# Substitutions in an antibody Fv against a putative pterin-4-alpha-carbinolamine dehydratase

The target, a putative bacterial pterin-4-alpha-carbinolamine dehydratase: MELISFHNIQNFLIELPGWKFENKCLVKEFKFNDYMAGITFVNRLAEQAEGENHHPDLEIGWCRVLVSCTSHDLGGVTDKDVMLAKIAEELF

The starting Fv: VH: QVQLQESGPGLVKPSQTLSLTCSFSGFNFSTEKGAIGWIRQPSGKGLEWLAHILYLDIESYNPSLKSRLTISKDTSKNQVSLKITSVTAADTAVYFCARISLKDRYIDSWGQGTLVTVSS VL: DIQMTQSTSSLSASVGDRVTITCRASQSIGNELNWYQQKPGKAVKLLIYWASNLQSGVPSRFSGSGSGTDYTLTISSLQQEDFATYFCQQMRKFRLTFGQGTKLEIK

The two are predicted to dock like this:
């Protein structure tokens, strides 16, 4: 598991609409029609993250969820963070 | 209307690699969310999930079989393939292709299955 | 992994009977339990999703119930075309698992 270069992160972002690379994290804010849809999304993403033993940071607001993916032990984005971003897109 | 069709060799000798192909239609796997996967059923036995691949290329494998499985997709051909290495008689089964909704958490479409027999 | 158990492997019944098939999960699956019908030579069909929701095109004589670890599929008045094998399946965890199946046979 290695850090992904800035150039390669930009290539992954082409396939991940609305995601940004900021402060060493892949981030996207997801918006929902009602509050509980966001909670359901969080719960399903959490189950997938637990199965992969790699977890995003989540900020839950009113009908919105900010997903932040980074590998804290390496201080940047790895292939597992890209995997989590793709899983979040599948679940949304 | 989503349709899935399996194709496979019918008969494979022990120790060889089993290759299966799922041809699909009725959705665009390059742009539409979902997974295509493989489920098998040995004669007179239950169903066993093998692997699936997401439209964004994330692969998931049954851990008990992971060392022997490779799933891949070719969206230009509307195909998903599974390889199982080092087959034995225990791999004799009907193999199903399926469309799996991770969002809705059910299997919404199945193929009819293809029988593969592992025999000398 | 979540293990799914259908304690009855085979069940005999007559046309018109009320039939109940049970399924137990090794841990709570939060109503994320699906039922499938398998007939020889035909594609497997989704009948019930999320414990109790009837899939489009499935006859209303099929129903599902249960929560936590214990789930049932009920056929209120068995028809000739309902003789098949029925599987429960959980997708609470990303690794899908199925019950062993219950074969419903003509008495």
């Amino acid at each position: 598991m290695e850090l992904i270069s800035f150039h390669n992160i930009q290539n992954f972002l082409i396939e991940l609409p609305g995601w940004k690379f900021e402060n060493k994290c892949l981030v996207k804010e997801f918006k929902f029609n009602d509050y509980m849809a966001g909670i359901t999304f969080v719960n399903r993403l959490a189950e997938q993250a637990e199965g992969e033993n790699h977890h995003p940071d989540l900020e839950i607001g009113w009908c919105r969820v900010l997903v932040s993916c980074t590998s804290h032990d390496l201080g940047g984005v790895t292939d597992k963070d890209v995997m989590l971003a793709k899983i979040a897109e599948e679940l949304f | 209307q989503v349709q899935l069709q399996e194709s496979g060799p019918g008969l494979v000798k022990p120790s060889q690699t089993l290759s299966l192909t799922c041809s699909f239609s009725g959705f665009n796997f390059s742009t539409e969310k979902g997974a295509i996967g493989w489920i098998r059923q040995p004669s007179g036995k239950g169903l066993e999930w093998l692997a699936h691949i997401l439209y964004l290329d994330i692969e998931s494998y049954n851990p008990s079989l992971k060392s022997r499985l490779t799933i891949s997709k070719d969206t230009s051909k509307n195909q998903v393939s599974l390889k199982i290495t080092s087959v034995t008689a225990a791999d004799t089964a009907v193999y199903f292709c399926a469309r799996i909704s991770l969002k809705d958490r059910y299997i919404d479409s199945w193929g009819q299955g293809t029988l593969v027999t592992v025999s000398s | 992994d979540i293990q799914m158990t259908q304690s009855t492997s085979s069940l005999s019944a007559s046309v018109g009977d009320r039939v109940t098939i049970t399924c137990r999960a090794s841990q709570s699956i939060g109503n994320e339990l699906n039922w499938y019908q398998q007939k020889p030579g035909k594609a497997v069909k989704l009948l019930i999703y999320w414990a109790s929701n009837l899939q489009s095109g499935v006859p209303s004589r099929f129903s599902g119930s249960g929560s936590g670890t214990d789930y049932t599929l009920t056929i209120s008045s068995l028809q000739q075309e309902d003789f098949a094998t029925y599987f429960c399946q959980q997708m609470r965890k990303f690794r899908l698992t199925f019950g062993q199946g219950t074969k419903l046979e003509i008495k």

HC and LC mark the antibody's heavy and light chains, and numbering is sequential along each chain. The site is largely helical and rich in glutamate. The heavy-chain loops gather around the target's C-terminal stretch, Met83 to Phe92, while the light chain meets target Arg44, Glu47 and Gln48 on another helix.

All structures and outcomes here are computed rather than measured, with changes in binding reflecting how a structure prediction model rates each mutant's interface. Each mutant is built on the running best and compared with it.

## HC His34 and LC Leu94

This mutant has histidine in place of HC Gly34, whose backbone hydrogen-bonds to target Glu90, and leucine in place of LC Phe94, which rests on target Gln48. It ranks far worse than the start. The model cannot place the antibody reliably, so the new contacts are unknown. Histidine may crowd the backbone bond, or leucine may cover too little of the helix.

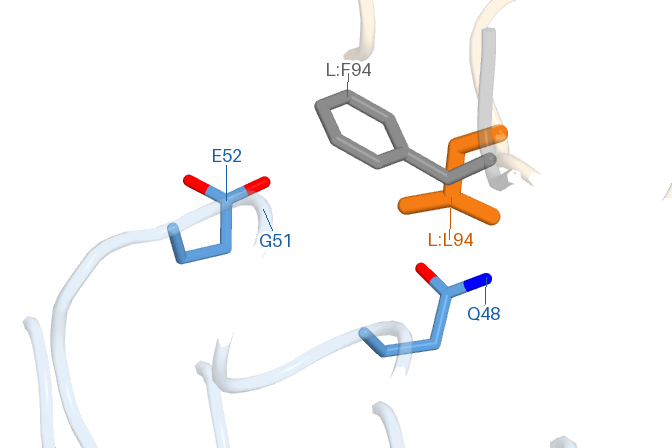
Leucine in place of LC Phe94, overlaid on the earlier pose near target Gln48, Gly51 and Glu52, with the old side chain gray, the new one orange and target residues blue. Dashes in these pictures mark polar contacts in a single prediction; the text goes by what most predictions agree on, which may be fewer bonds.

## HC Lys54 and HC Arg102

Lysine goes in place of HC Leu54 and arginine in place of HC Leu102. Both leucines lie against target Glu90. Computed binding goes down sharply, and no dependable pose emerges. Positive charges might seem natural partners for a glutamate, but this one may need the close nonpolar packing that leucine supplies.

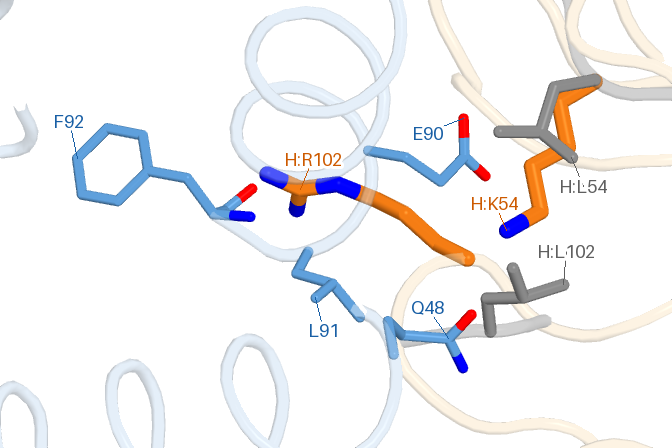
HC Arg102 and Lys54 overlaid on the earlier pose, with target Gln48, Glu90, Leu91 and Phe92.

## HC Tyr35 and HC Arg54

Tyrosine stands in place of HC Ala35, which only grazes target Glu90, and arginine in place of HC Leu54, which presses against it. The predicted effect is strongly negative, and the binding mode is uncertain. Both new side chains are larger, so crowding around that glutamate is plausible.

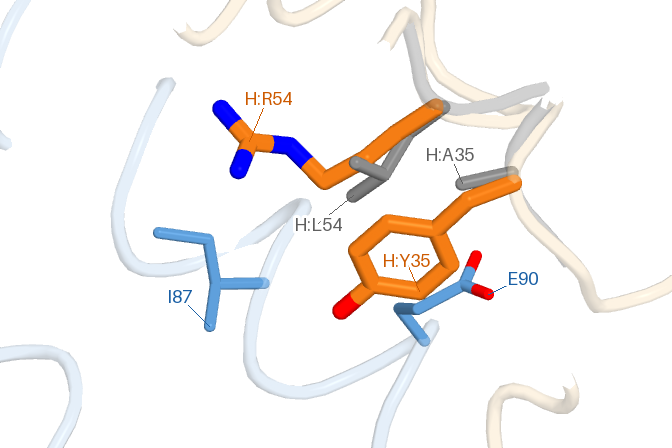
HC Arg54 and Tyr35 overlaid on the earlier pose, beside target Ile87 and Glu90.

## HC Phe54 and HC Phe56

Phenylalanine goes in place of both HC Leu54 and HC Leu56 in CDR-H2. The former contacts target Glu90, while the latter touches target Lys86 and bonds to it through the backbone. The pair is predicted to be highly deleterious. No convincing complex forms in the model. Both positions stay hydrophobic, which suggests a problem of size or shape.

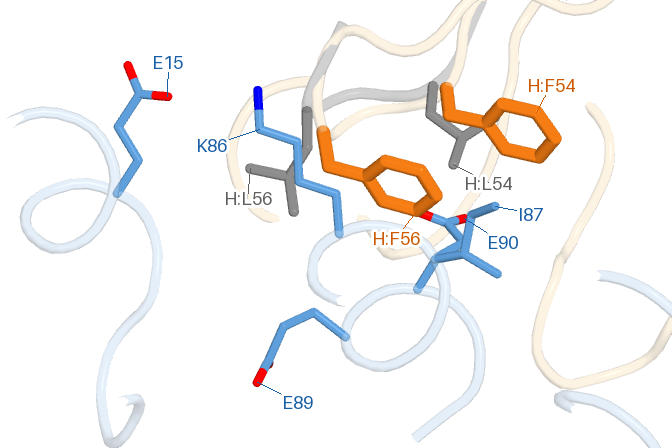
HC Phe56 and Phe54 overlaid on the earlier pose, near target Lys86, Glu89 and Glu90.

## HC Leu105 and LC Arg93

Leucine goes in place of HC Arg105, which sits against the similarly charged target Arg44, and arginine in place of LC Lys93, which just brushes target Glu47. Computed binding goes up, and both substitutions enter the running best.

HC Leu105 keeps the contact with target Arg44 without the charge. LC Arg93 forms a salt bridge with target Glu47 and lies along Glu50 and Gly51. Either reduced repulsion or arginine's longer reach into an acidic patch could explain the gain.

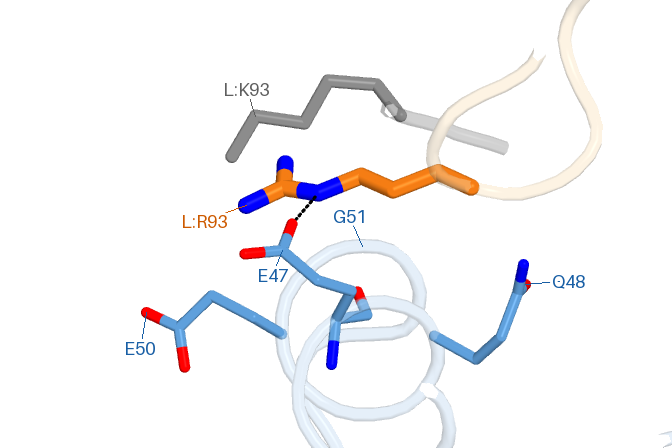
Arginine in place of LC Lys93, with target Glu47, Gln48, Glu50 and Gly51.

## HC Phe56 and LC Gly93

This mutant has phenylalanine in place of HC Leu56, now touching target Lys86 and Glu89, and glycine in place of LC Arg93, the salt-bridge partner of target Glu47. It ranks far worse than the running best and has no trustworthy pose. Glycine cannot make the bridge and may loosen CDR-L3, although the phenylalanine could also contribute.

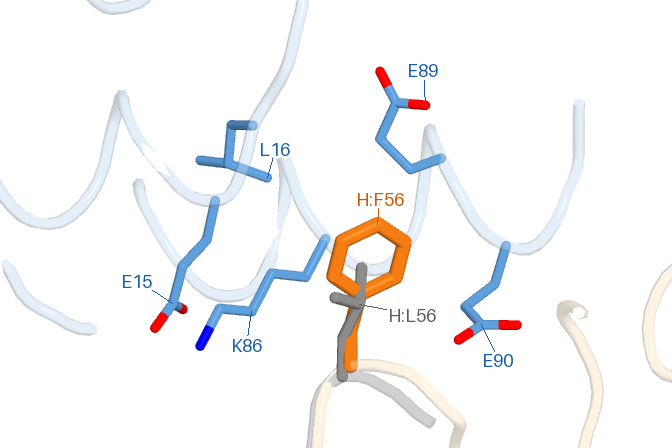
Phenylalanine in place of HC Leu56, near target Leu16, Lys86 and Glu89.

## HC Asp56 and LC Lys94

Aspartate goes in place of HC Leu56, beside target Lys86 and Glu89, and lysine in place of LC Phe94, which now covers target Gln48 and Leu91. Computed binding drops steeply, leaving the pose unresolved. Two hydrophobic contact residues become charged, which probably costs packing, and nearby target glutamates may repel the aspartate.

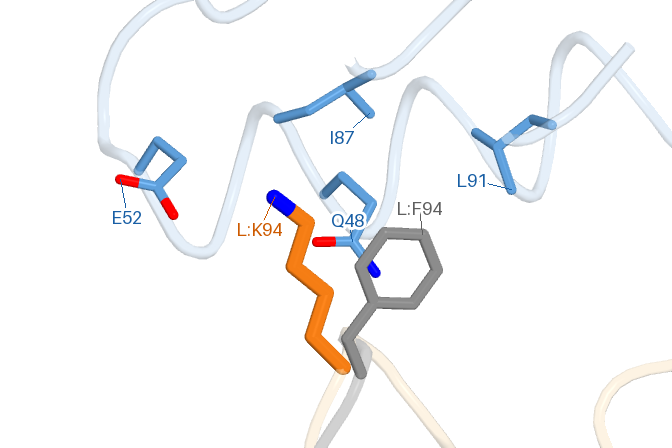
LC Lys94 overlaid on the earlier pose, with target Gln48, Glu52, Ile87 and Leu91.

## HC Tyr103 and LC Thr94

Here tyrosine is in place of HC Lys103 and threonine in place of LC Phe94. The lysine touches target Leu91 and Phe92 and makes a backbone hydrogen bond to target Arg44, while the phenylalanine meets target Gln48 and Leu91. The combination is predicted to be strongly deleterious, with no reliable placement. Like the other mutants lacking LC Phe94, it may suffer from losing that ring.

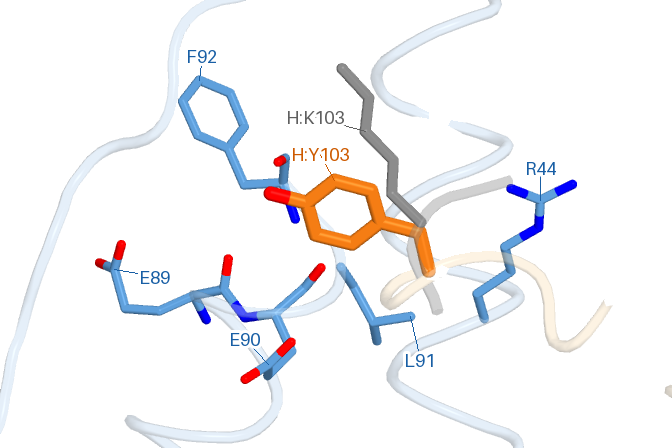
HC Tyr103 overlaid on the earlier pose, near target Arg44, Leu91 and Phe92.

## HC Trp54 and HC Tyr56

Tryptophan goes in place of HC Leu54, next to target Glu90, and tyrosine in place of HC Leu56, next to target Lys86 and Glu89. The mutant ranks much worse, and the model settles on no clear arrangement. Limited room at HC position 54 would fit this result and those with lysine, arginine and phenylalanine.

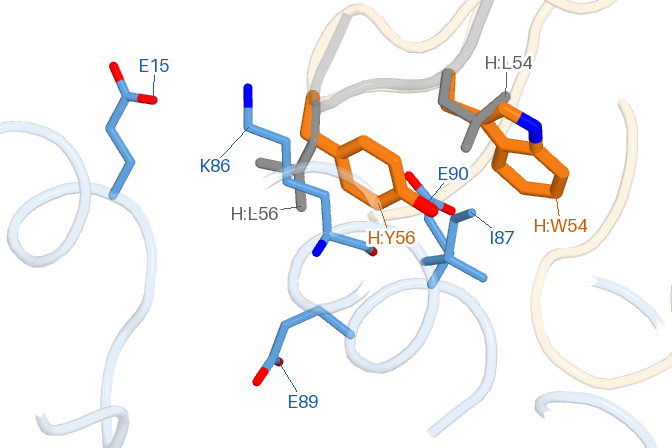
HC Tyr56 and Trp54 overlaid on the earlier pose, with target Lys86, Glu89 and Glu90.

## HC Arg105 and LC Val33

Arginine returns in place of HC Leu105, which leans on target Arg44, with valine in place of LC Leu33, which has no consistent target contact. The pair is predicted to be neutral, and the running best is unchanged.

HC Arg105 again brings like charges together, LC Val33 makes no steady contact, and LC Arg93 gains a backbone hydrogen bond to target Gln48. The repulsion seems to cost little, suggesting that LC Arg93 supplies more of the earlier gain.

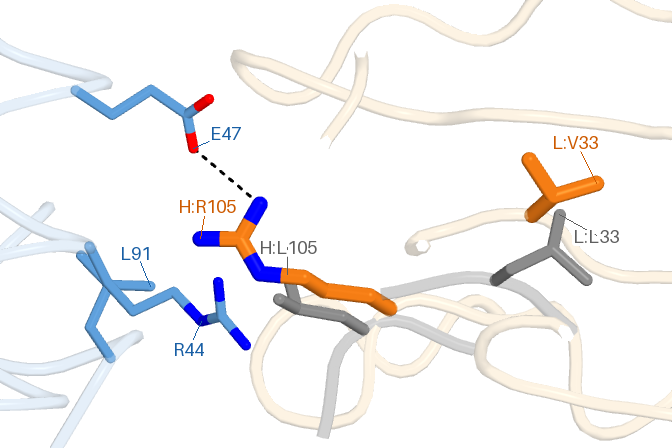
The HC Arg105 and LC Val33 substitutions, with target Arg44, Glu47 and Leu91.

## HC Arg55 and HC Val58

Arginine goes in place of HC Tyr55, which touches target Glu90 and bonds to it through the backbone, and valine in place of HC Ile58, which meets target Met83, Lys86 and Ile87. The predicted effect is positive, making this the running best.

HC Arg55 has no persistent target contact, HC Val58 keeps only target Met83 and Lys86, and HC Lys33 stops packing against target Glu89. These losses do not explain the improvement. Longer-range attraction between arginine and the acidic surface is one possibility.

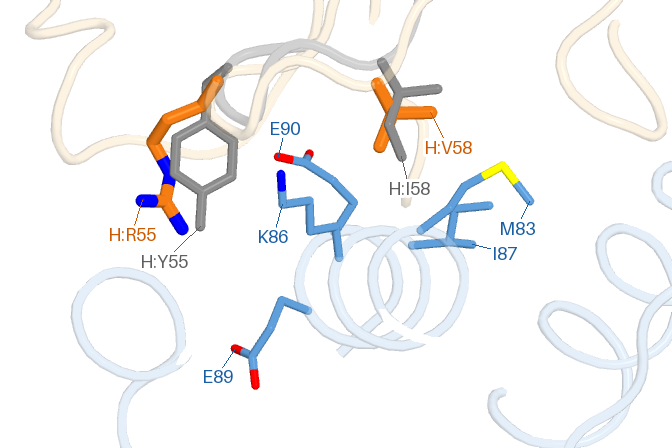
The HC Val58 and Arg55 substitutions, with target Met83, Lys86, Ile87 and Glu90.

## HC Trp56 and HC Trp103

Tryptophan goes in place of both HC Leu56, which contacts target Lys86, and HC Lys103, which contacts target Arg44, Leu91 and Phe92. The mutant ranks better, and both substitutions are carried forward.

HC Trp56 loses the backbone bond to target Lys86 but spreads across Leu16, Lys86, Glu89 and Glu90. HC Trp103 keeps its backbone bond to target Arg44 and covers Thr40, Phe41 and Leu91. The broad rings reach additional hydrophobic surface, which probably outweighs losses such as the contact between LC Phe94 and target Leu91. Bulk at HC position 56 is therefore unlikely to explain the earlier declines by itself.

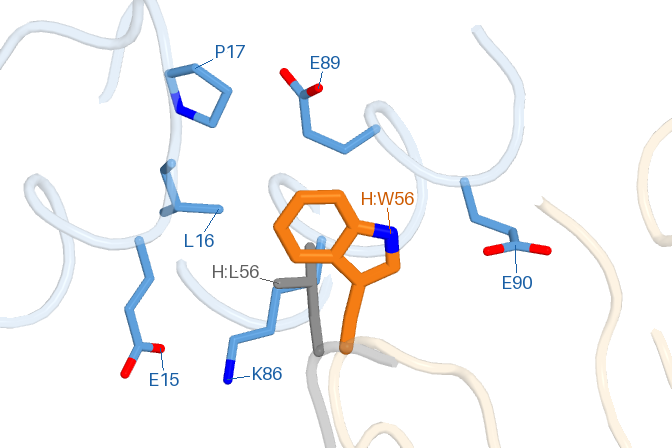
Tryptophan in place of HC Leu56, with target Leu16, Lys86, Glu89 and Glu90.

## HC Ser54 and HC Ile58

This mutant has serine in place of HC Leu54, which rests on target Glu90, and isoleucine in place of HC Val58, which rests on target Met83 and Lys86. Computed binding goes down by a large margin.

HC Ser54 scarcely reaches target Glu90, and HC Ile58 lies on target Lys86, Ile87 and Glu90. HC Lys33 loses its packing against target Glu90 and Phe92, and HC Trp103 leaves target Thr40. The pair seems to disturb the fit around the target's C-terminus.

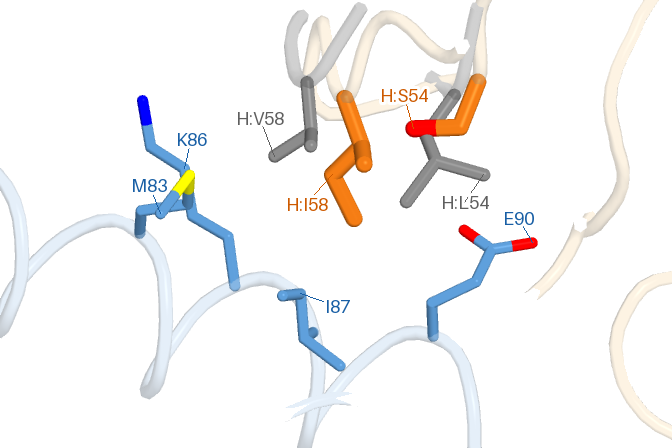
The HC Ile58 and Ser54 substitutions, with target Met83, Lys86, Ile87 and Glu90.

## HC Ile58 and HC Lys103

Isoleucine goes in place of HC Val58, beside target Met83 and Lys86, and lysine in place of HC Trp103, which covers target Thr40, Phe41 and Leu91. The predicted effect is negative.

HC Ile58 touches only target Lys86. HC Lys103 retains the backbone bond to target Arg44, but its packing shrinks to target Phe92. Losing the ring's coverage is a likely cause, which new hydrogen bonds from HC Lys33 and Trp56 apparently do not offset.

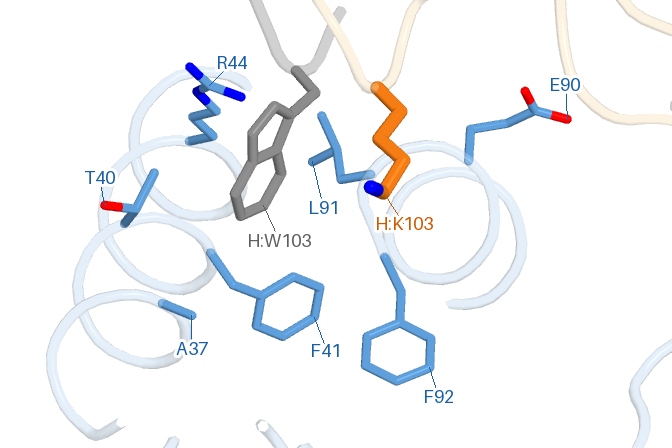
Lysine in place of HC Trp103, with target Thr40, Phe41, Arg44, Leu91 and Phe92.

## HC Ser54 and HC Leu56

Serine stands in place of HC Leu54, against target Glu90, and leucine in place of HC Trp56, which spans target Leu16, Lys86, Glu89 and Glu90. This mutant ranks worse.

Both new residues hydrogen-bond to target Glu90, and LC Glu32 gains a salt bridge with target Arg44. However, HC Gly34 loses its bond to target Glu90, and HC Leu56 does not reach target Leu16. The added polar contacts seem a poor exchange for the previous fit.

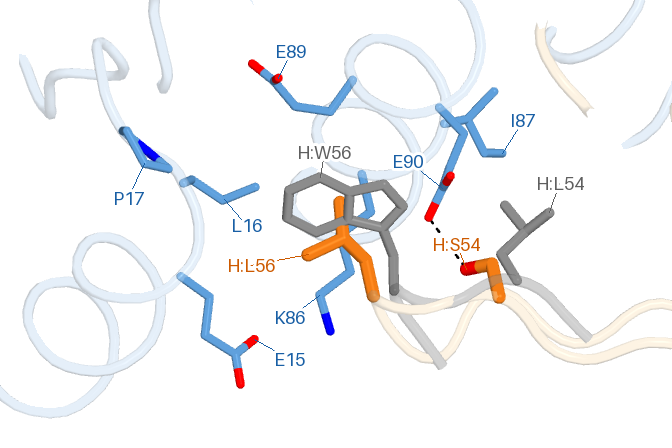
The HC Leu56 and Ser54 substitutions, with target Leu16, Lys86, Glu89 and Glu90.

## HC Tyr33 and LC Tyr50

Tyrosine goes in place of both HC Lys33 and LC Trp50. The lysine lies against target Glu90 and Phe92 and hydrogen-bonds to the latter's backbone, while the tryptophan only skims target Arg44. The pair is predicted to be highly deleterious, and its pose is uncertain. Tyrosine may be a poor substitute for a flexible positive side chain at the target's acidic end.

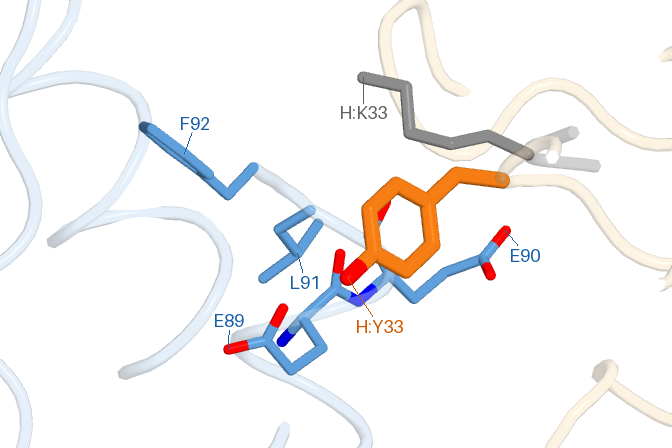
HC Tyr33 overlaid on the earlier pose, with target Glu89, Glu90, Leu91 and Phe92.

## The overall best and what the target favors

The overall best carries HC Arg55, Trp56, Val58, Trp103 and Leu105 with LC Arg93. It ranks far better than the start, and its interface is predicted with confidence.

Its sequence: VH: QVQLQESGPGLVKPSQTLSLTCSFSGFNFSTEKGAIGWIRQPSGKGLEWLAHILRWDVESYNPSLKSRLTISKDTSKNQVSLKITSVTAADTAVYFCARISLWDLYIDSWGQGTLVTVSS VL: DIQMTQSTSSLSASVGDRVTITCRASQSIGNELNWYQQKPGKAVKLLIYWASNLQSGVPSRFSGSGSGTDYTLTISSLQQEDFATYFCQQMRRFRLTFGQGTKLEIK

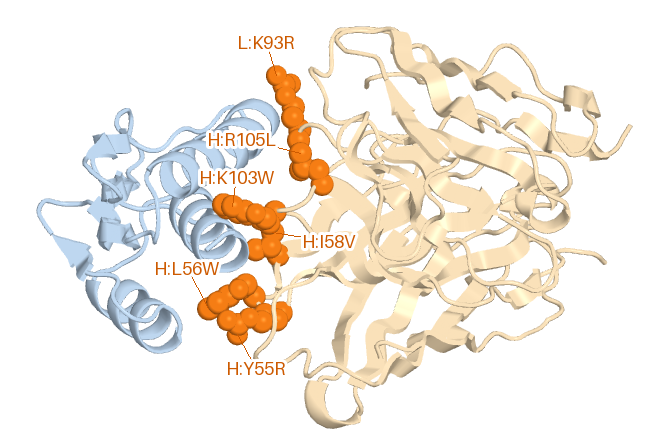
The whole final complex, with the target pale blue, the binder pale orange and side chains that differ from the start as orange spheres.

Every mutant pairs two substitutions, so preferences at single positions are inferences. The predictions favor a close fit around target Glu90, with glycine at HC 34 for its backbone bond, leucines at HC 54 and 102, and lysine at HC 33 reaching target Phe92. Around this core they favor tryptophans at HC 56 and 103, extending to target Leu16 and Phe41, and a compact valine at HC 58. On the light chain they favor arginine at 93 against target Glu47 and phenylalanine at 94 against target Gln48. HC 105 appears tolerant of either leucine or arginine.

The predictions argue against charged, aromatic or small polar residues at HC 54, added bulk at HC 34 and 35, and giving up HC Lys33, LC Arg93 or LC Phe94. Acidic as the site is, extra positive charges and hydrogen bonds do not appear to make up for lost packing.